# Nanobody variants against a pectinesterase inhibitor domain-containing protein

Target, a pectinesterase inhibitor domain-containing protein from Pentapetalae: MGISNSKKTLILFQLILQLTLIHSAITPQSSTEFIKSSCSSTTYPRLCFSSLSVHANAIQTSPRLLATAALSVSLSSVKSTATQILKLSHSHGLPSRDVSALDDCLEELSDSVDSLAASISEMPKLRGTNFDLAMSNVQTWVSAALTDETTCSEGFQGKTVNGGVKGAVRTKIVNIAQLTSNALSLINRIADLH

Starting nanobody, numbered sequentially along the chain: QVQLVESGGGMVQPGGSLRLSCAASGFIFGIRRMSWVRRAPGKGPEWVSDITGGAGMTWYADSVKGRFTISRDNAKNTLYLQMNSLKPEDTALYYCARHLKTPDGRSLHWGQGTQVTVSS

Co-folded model of the target and the binder:
């Protein structure tokens, strides 16, 4: 009839332990596997996973939240890289050709910032009745951002000398273009499965 | 919060000079292409001049070319317009503007403006 107080305490403790283990095993592993599987179809799957797995709690298993996180990672990286390029453009002793290349790239990256920010703002509309318009807008603007970033990267491919500054800048721009390309792939997958 | 505050306007005789300033805050000023736009009495907005983030490239409307000079000081988050050889036709409210890429294309975010009046 009655369970002793010692047995009730033990049963409650084991139930709490089991609930804790279930929560730990389901939430982070499920999201991480979703992210890894989704990233496998992108052009840069290792970069996709490493950049997005740290946001698993925000992404859960939502393709829309995954693509939104990818866009947010891209936007943050573009802003950081643009700030570094701005600082370089104020360096003394740069040839006028290098100043022009940095300035052209700043223009491309500032356009990319705007396009990525607009895309992030548009992503919630993919849940609504205007999915087709919202998806078309996001695909267009993310593609434009990728073009802007790629154009900036190609501006540093000239026959100029191996400058540590130019090499480091080009590496960062290539990385942000890869992040944006992965975000576009994740967005296109949403469109394909809709 | 993005703010653009224009100053330096006033009354001047034809042939005179003025220097306009625009204090910017709430965004990364130095990476943004910036513009001066003006609105003459009874008219719509007219583009005056553009400058790139690194100040490597500038553009001018034909009506001001050779007389106006756009510049910026990214350390002070400030945009400038040096206006020389002013004409009565330059009388307008002058706005500092930043370019935005929006879903519908490009748009401008601009401040309250500063009045320039060129008269005898």

All structures and outcomes here came from computational prediction, and none was measured.

## Mutant 1

The edit was lysine 101 to arginine, in the binder's CDR3 loop. The lysine had rested against target Asp111 and formed a salt bridge with Asp148.

The mutant outperformed the starting design in silico and became the template for further edits. Arg101 formed salt bridges with both aspartates, a hydrogen bond to target Ser115 and a backbone hydrogen bond with Asp114, which it also lay against. Its broad guanidinium group probably engaged more of this acidic patch than lysine's single amine could.

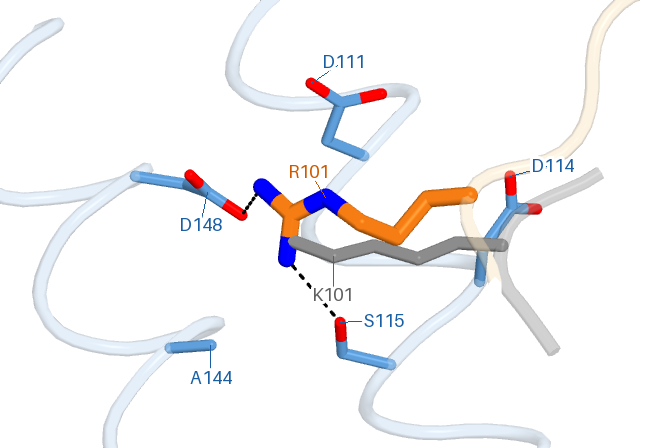
Lysine 101 to arginine, with the old side chain in gray, the new one in orange, and target residues including Asp111, Asp114, Ser115 and Asp148 in blue. Throughout, dashed lines are the polar contacts of just the one model drawn; only those that persist from model to model count as bonds in the text.

## Mutant 2

Two edits came together: arginine 32 to tyrosine in CDR1 and glycine 54 to serine in CDR2. Arg32 had formed a salt bridge with target Asp114, and Gly54 a backbone hydrogen bond with target Asp103.

The pair was computed to be favorable, and both edits were kept. Tyr32 lay against target Ser110 and Asp114, hydrogen bonding to the latter, while Ser54 retained the backbone bond and added another hydrogen bond to Asp103. Either change could have supplied the benefit.

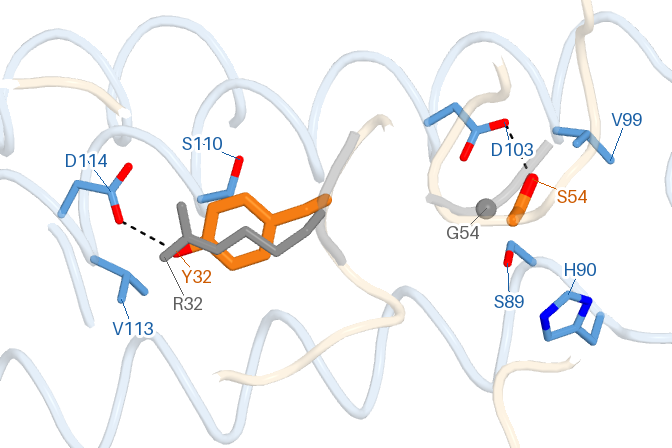
Arginine 32 to tyrosine and glycine 54 to serine, with target Asp103, Ser110 and Asp114.

## Mutant 3

This mutant combined glycine 30 to leucine with isoleucine 31 to phenylalanine, both in CDR1. Gly30 had only grazed target Leu86, whereas Ile31 had nestled against Ala82, Leu106 and Ser110.

The predicted loss was large, and the template stood. The binder could not be placed reliably, so no new contacts could be read. Two enlarged neighbors may have crowded the loop against the target's helices.

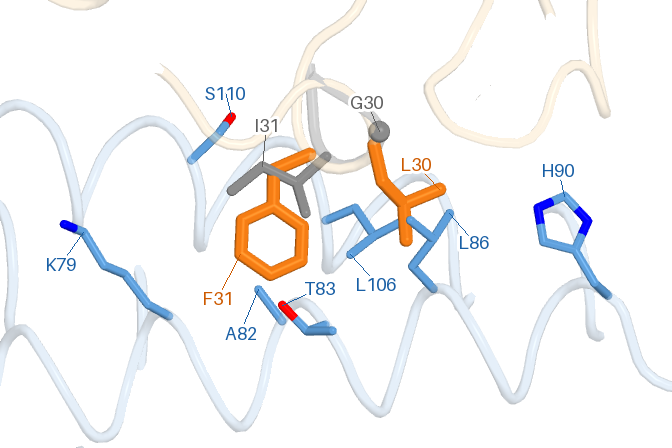
Glycine 30 to leucine and isoleucine 31 to phenylalanine, laid onto the template's pose beside target Ala82, Leu86, Leu106 and Ser110.

## Mutant 4

Isoleucine 31 to valine was paired with threonine 52 to tyrosine. Ile31 had contacted target Ala82, Leu106 and Ser110, and Thr52, in CDR2, had touched and hydrogen bonded to target Asp103.

The mutant underperformed badly in silico and was dropped. Again, no dependable binding arrangement emerged. Valine may have underfilled the nonpolar patch, or tyrosine may have been too bulky beside Asp103.

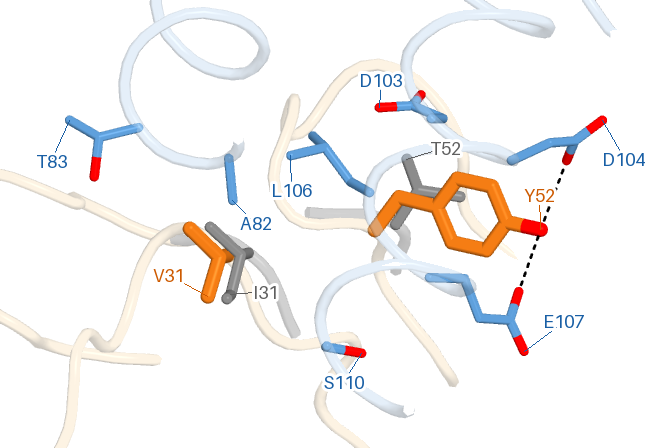
Isoleucine 31 to valine and threonine 52 to tyrosine, with target Ala82, Asp103, Leu106 and Ser110.

## Mutant 5

The single edit was serine 54 to valine. The serine had held target Asp103 through both side-chain and backbone hydrogen bonds.

This was expected to be a much weaker binder, so serine stayed. Val54 kept the backbone bond and touched target Ser89, Asp103 and Leu106, and binder Ala55 also met Asp103. However, binder Arg33 lost its packing against target Glu107, as did Thr52 against Asp103. Valine's new contacts perhaps failed to repay the missing hydroxyl and the disturbance to its neighbors.

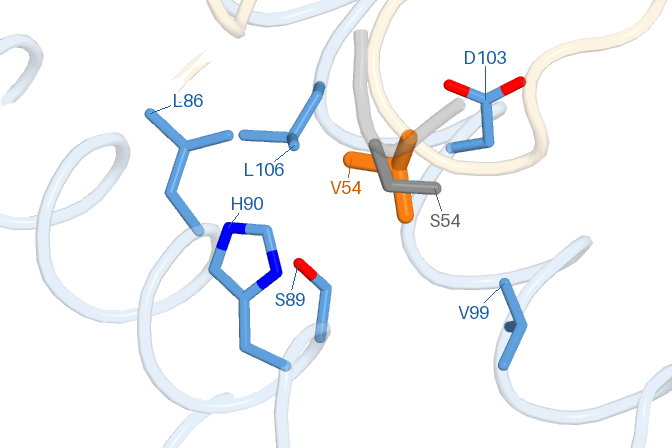
Serine 54 to valine, with target Ser89, Asp103 and Leu106.

## Mutant 6

In CDR1, the edit was arginine 33 to glycine. The arginine had leaned on target Glu107 and formed a salt bridge with it.

The change was computed to be unfavorable and was not retained. Gly33 made no consistent contact with the target. Removing the charge pair was the likely cost, possibly along with a more flexible loop.

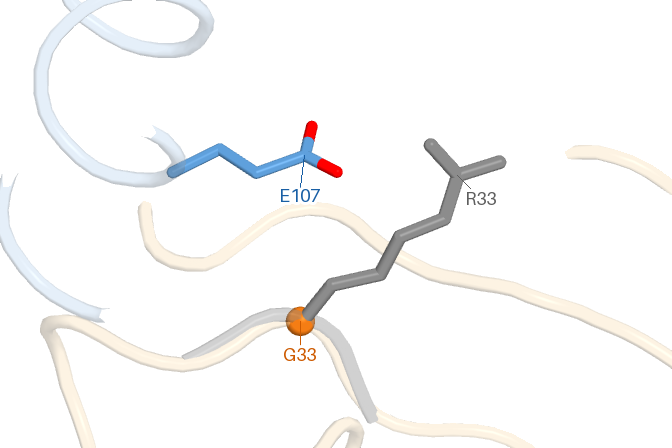
Arginine 33 to glycine, with target Glu107.

## Mutant 7

CDR2 received two edits, serine 54 to isoleucine and methionine 57 to arginine. Ser54 had hydrogen bonded to target Asp103, which Met57 had scarcely reached.

The result was a predicted gain, and this mutant became the template. Ile54 kept the backbone bond and settled against target Ser89, Val99, Leu102 and Asp103, while Arg57 formed a salt bridge with target Asp104. Binder Gly53 and Gly56 gained backbone hydrogen bonds to Asp103, and Ile31 reached target Leu86. Isoleucine touched nonpolar residues that valine had missed, which might explain their different fates, but the new salt bridge could equally have carried the pair.

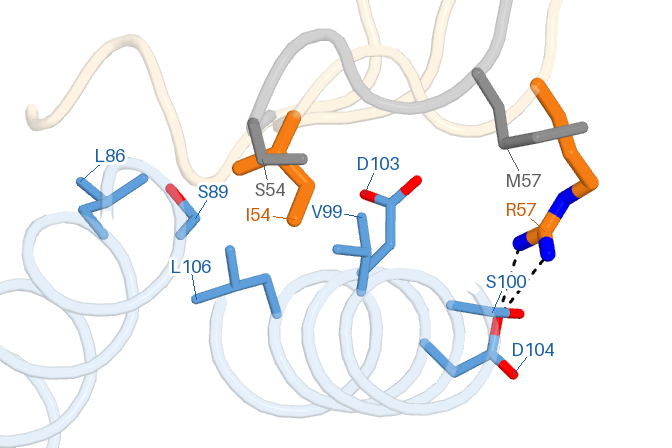
Serine 54 to isoleucine and methionine 57 to arginine, with target Ser89, Val99, Asp103 and Asp104.

## Mutant 8

Next came isoleucine 28 to threonine, in CDR1. The isoleucine had lain against target Lys79.

The mutant underperformed the template by a wide margin in silico and was set aside. Thr28 only brushed target Thr83. Binder Ile31 lost target Leu86, and Gly53 lost its bond to Asp103, although Ile54 gained target Leu106 and binder Arg98 paired with Asp114. The shorter, more polar threonine probably could not cover the hydrocarbon stem of Lys79.

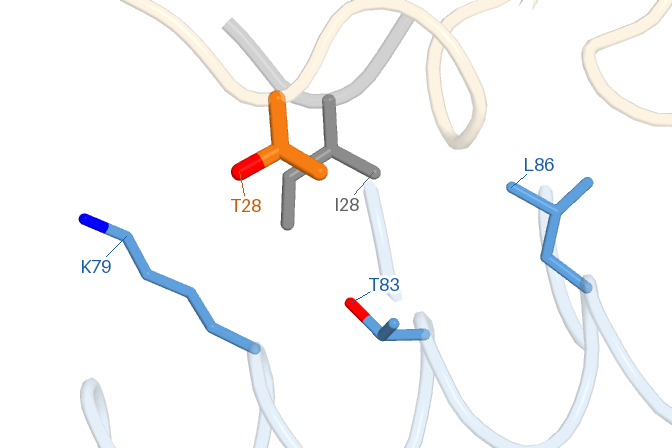
Isoleucine 28 to threonine, with target Lys79, Thr83 and Leu86.

## Mutant 9

The edit was tyrosine 32 to histidine. The tyrosine had covered target Ser110 and Asp114 and hydrogen bonded to the aspartate.

A large predicted loss followed, leaving the template unchanged. His32 kept only the Ser110 contact, and a new salt bridge from binder Arg98 to Asp114 did not compensate. The smaller ring likely lacked the reach of tyrosine and its hydroxyl.

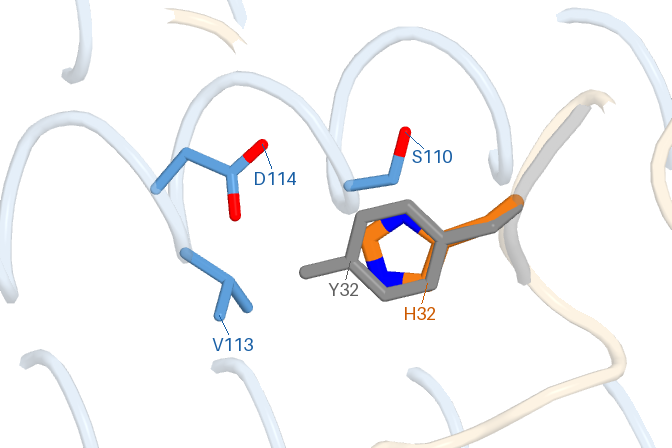
Tyrosine 32 to histidine, with target Ser110, Val113 and Asp114.

## Mutant 10

In CDR3, the edit was leucine 100 to glutamine. The leucine had made only marginal contact with target Asp114.

The mutant was expected to be a stronger binder and took over as the template. Gln100 was just as peripheral to Asp114, so the contacts did not explain the result. A polar amide may simply have suited the edge of an acidic surface better.

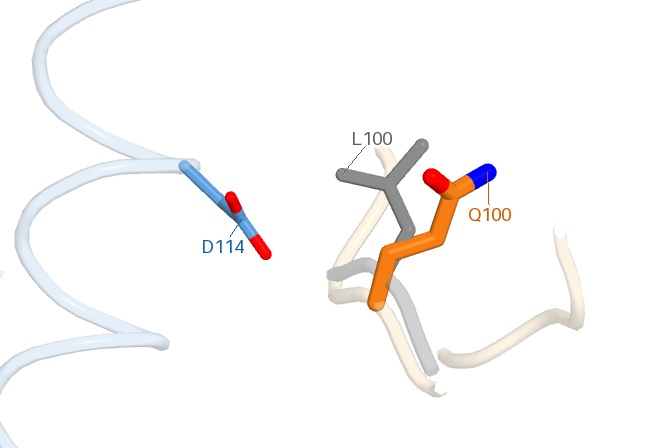
Leucine 100 to glutamine, with target Asp114.

## Mutant 11

Glycine 30 to aspartate accompanied threonine 52 to glycine. Gly30 had lightly touched target Leu86 and Leu106, while Thr52 had sat against Asp103 and hydrogen bonded to it.

The combination was computed to be strongly unfavorable and was discarded. Asp30 formed a salt bridge with target Lys79, but Gly52 held no lasting contact and the binder shifted. Binder Gly53 lost its bond to Asp103, and Ile54 left target Ser89 and Val99. Either a pull toward Lys79 or the missing threonine could have loosened CDR2.

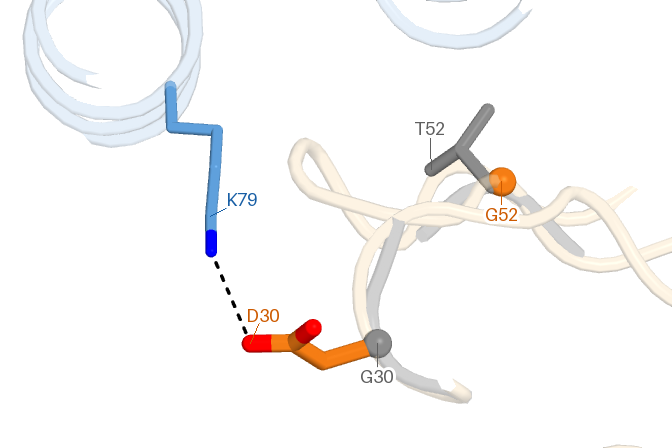
Glycine 30 to aspartate and threonine 52 to glycine, with target Lys79 and the old binder laid onto the new pose.

## Mutant 12

This mutant carried isoleucine 28 to aspartate. Ile28 had rested on target Lys79.

It was expected to bind far more weakly, and isoleucine remained. Asp28 formed a salt bridge with Lys79, yet binder Gly53 and Gly56 lost their bonds to target Asp103, and Ile54 lost Val99. As with threonine here, a polar replacement disturbed contacts in another loop, suggesting that nonpolar packing at position 28 helped seat the whole binder.

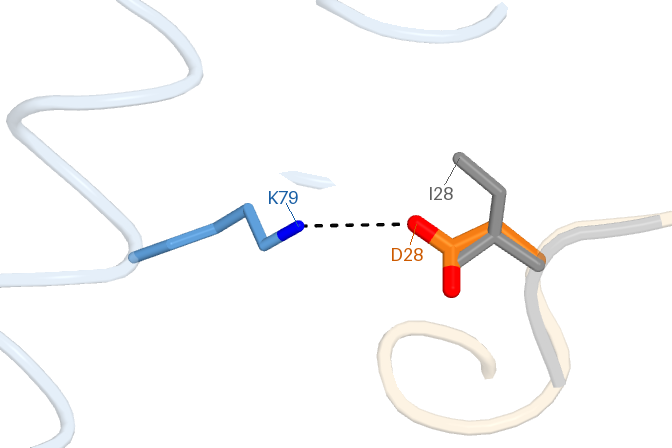
Isoleucine 28 to aspartate beside target Lys79, with the old binder laid onto the new pose.

## Mutant 13

The edits were glycine 30 to tryptophan and glycine 56 to arginine. Gly30 had skimmed target Leu86 and Leu106, and Gly56 had made a backbone hydrogen bond to Asp103.

The pair underperformed in silico, and neither edit was kept. Trp30 spread over target Ala82, Thr83 and Leu86 and hydrogen bonded to the Ala82 backbone. Arg56 touched target Val99 but lacked the Asp103 bond, while binder Ile31 exchanged target Leu86 for Val113. The added contacts may have been worth less than those displaced.

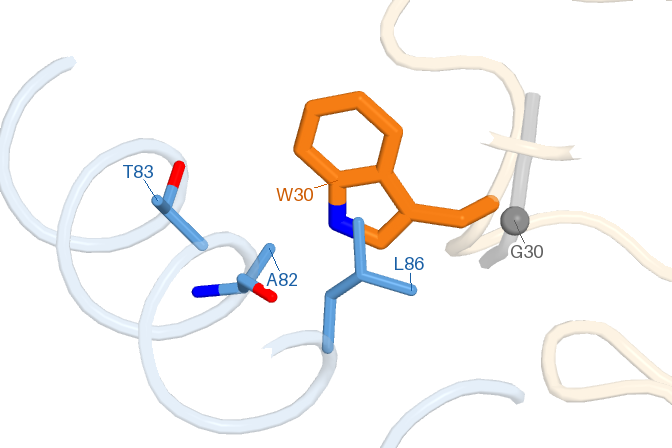
Glycine 30 to tryptophan, with target Ala82, Thr83 and Leu86.

## Mutant 14

Threonine 52 to serine came with alanine 55 to glycine, both in CDR2. Thr52 had packed against and hydrogen bonded to target Asp103, which Ala55 had hardly touched.

The pair was computed to be about neutral, and the template was retained. Ser52 preserved the hydrogen bond without the packing, Gly55 stayed peripheral, and binder Ile54 traded target Val99 for Leu106. This suggested that the hydroxyl at position 52 mattered more than the methyl group.

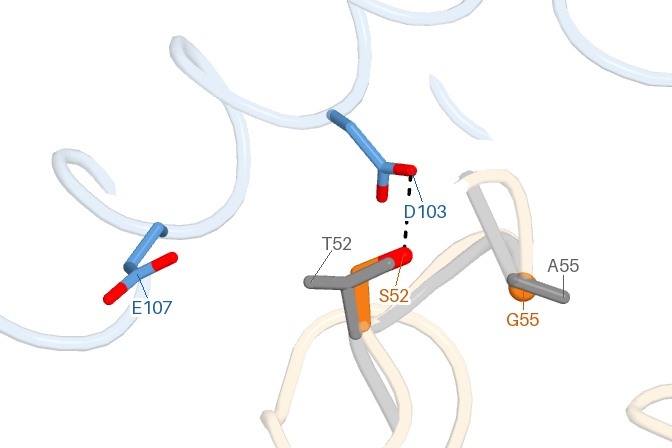
Threonine 52 to serine and alanine 55 to glycine, with target Asp103 and Glu107.

## Mutant 15

Tyrosine 32 to isoleucine was combined with arginine 101 to glutamine. Tyr32 had engaged target Ser110 and Asp114, and Arg101 had linked target Asp111, Asp114, Ser115 and Asp148.

The predicted loss was severe, and both edits were dropped. The binder adopted a different pose, with Ile32 against target Thr140, and Gln101 against Ser143 and Leu146 with a backbone hydrogen bond to Ser143. Removing two partners of the acidic patch together probably left too little to hold the original orientation.

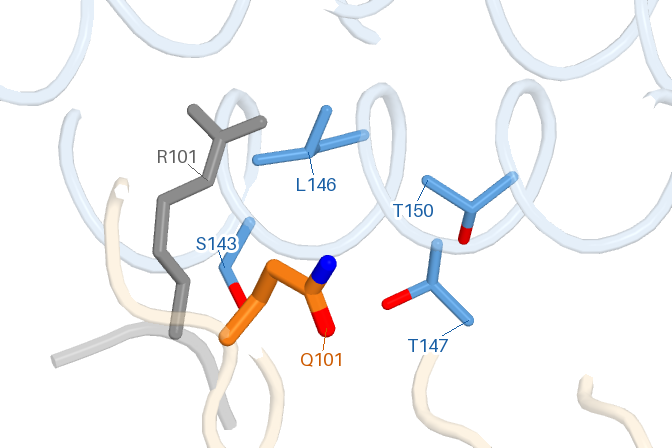
Arginine 101 to glutamine near target Ser143 and Leu146, with the old binder laid onto the new pose.

## Mutant 16

Glycine 30 to tryptophan was made on its own. The glycine had been in faint contact with target Leu86 and Leu106.

The edit was computed to be unfavorable and was not adopted. Trp30 again covered target Ala82, Thr83 and Leu86 and bonded to the Ala82 backbone. Binder Ile54 gained target Leu106, and Ala55 gained Val99 and a backbone bond to Asp103. However, binder Ile31 lost Leu86, Thr52 its packing against Asp103, and Gly56 its bond to that aspartate. Tryptophan alone was thus enough for a predicted loss, perhaps because it competed with Ile31 for Leu86.

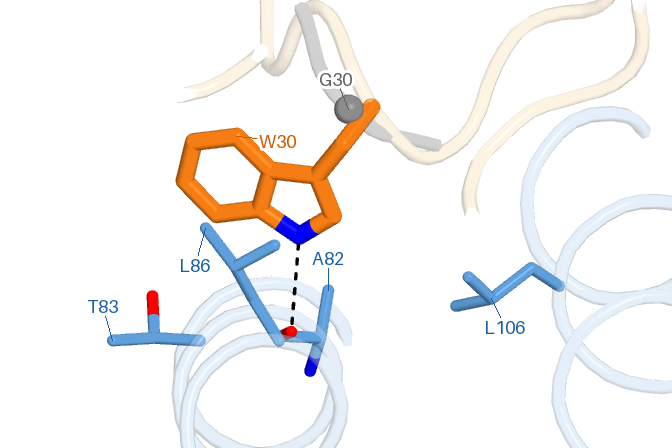
Glycine 30 to tryptophan, with target Ala82, Thr83, Leu86 and Leu106.

## The best design

Mutant 10 was the best overall, far outperforming the start in silico with a confidently predicted interface. It carried arginine 32 to tyrosine, glycine 54 to isoleucine (by way of serine), methionine 57 to arginine, leucine 100 to glutamine and lysine 101 to arginine.

Final sequence: QVQLVESGGGMVQPGGSLRLSCAASGFIFGIYRMSWVRRAPGKGPEWVSDITGIAGRTWYADSVKGRFTISRDNAKNTLYLQMNSLKPEDTALYYCARHQRTPDGRSLHWGQGTQVTVSS

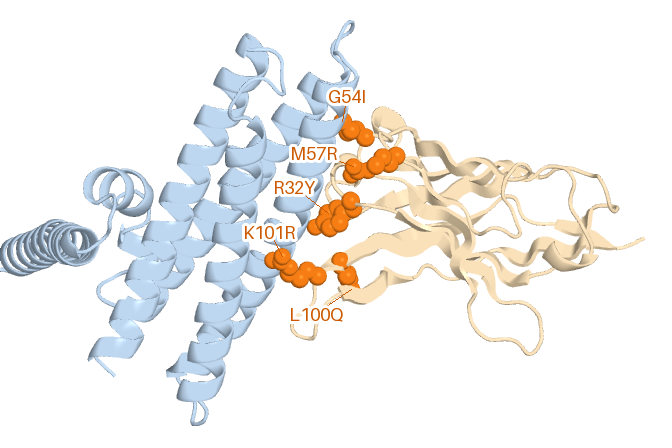
The whole final complex, with the target in pale blue, the binder in pale orange and side chains that differ from the start as orange spheres.

## What this target wants from a binder

The predictions favored positive charges and hydrogen bond donors facing the target's acidic helices. Binder Arg101 bridged target Asp111 and Asp148, with binder Arg106 also pairing with Asp111, Arg57 with Asp104, and Tyr32 reaching Asp114. Arginine was preferred to glycine at binder position 33, although its Glu107 bridge was not among the final contacts. Target Asp103 was held by the backbone of binder Gly53, Ile54 and Gly56 and by a small hydroxyl-bearing residue at 52.

They also favored nonpolar packing alongside these bonds: binder Ile28 on target Lys79, Ile31 among Ala82, Leu86 and Leu106, and Ile54 against Val99 and Leu102. Binder Pro103 rested on target Trp141 but was never varied.

The predictions disfavored small polar residues at binder position 28, tryptophan at 30, histidine at 32 and valine at 54. New contacts, even salt bridges, often came with a predicted loss when the hold of CDR2 on Asp103 loosened.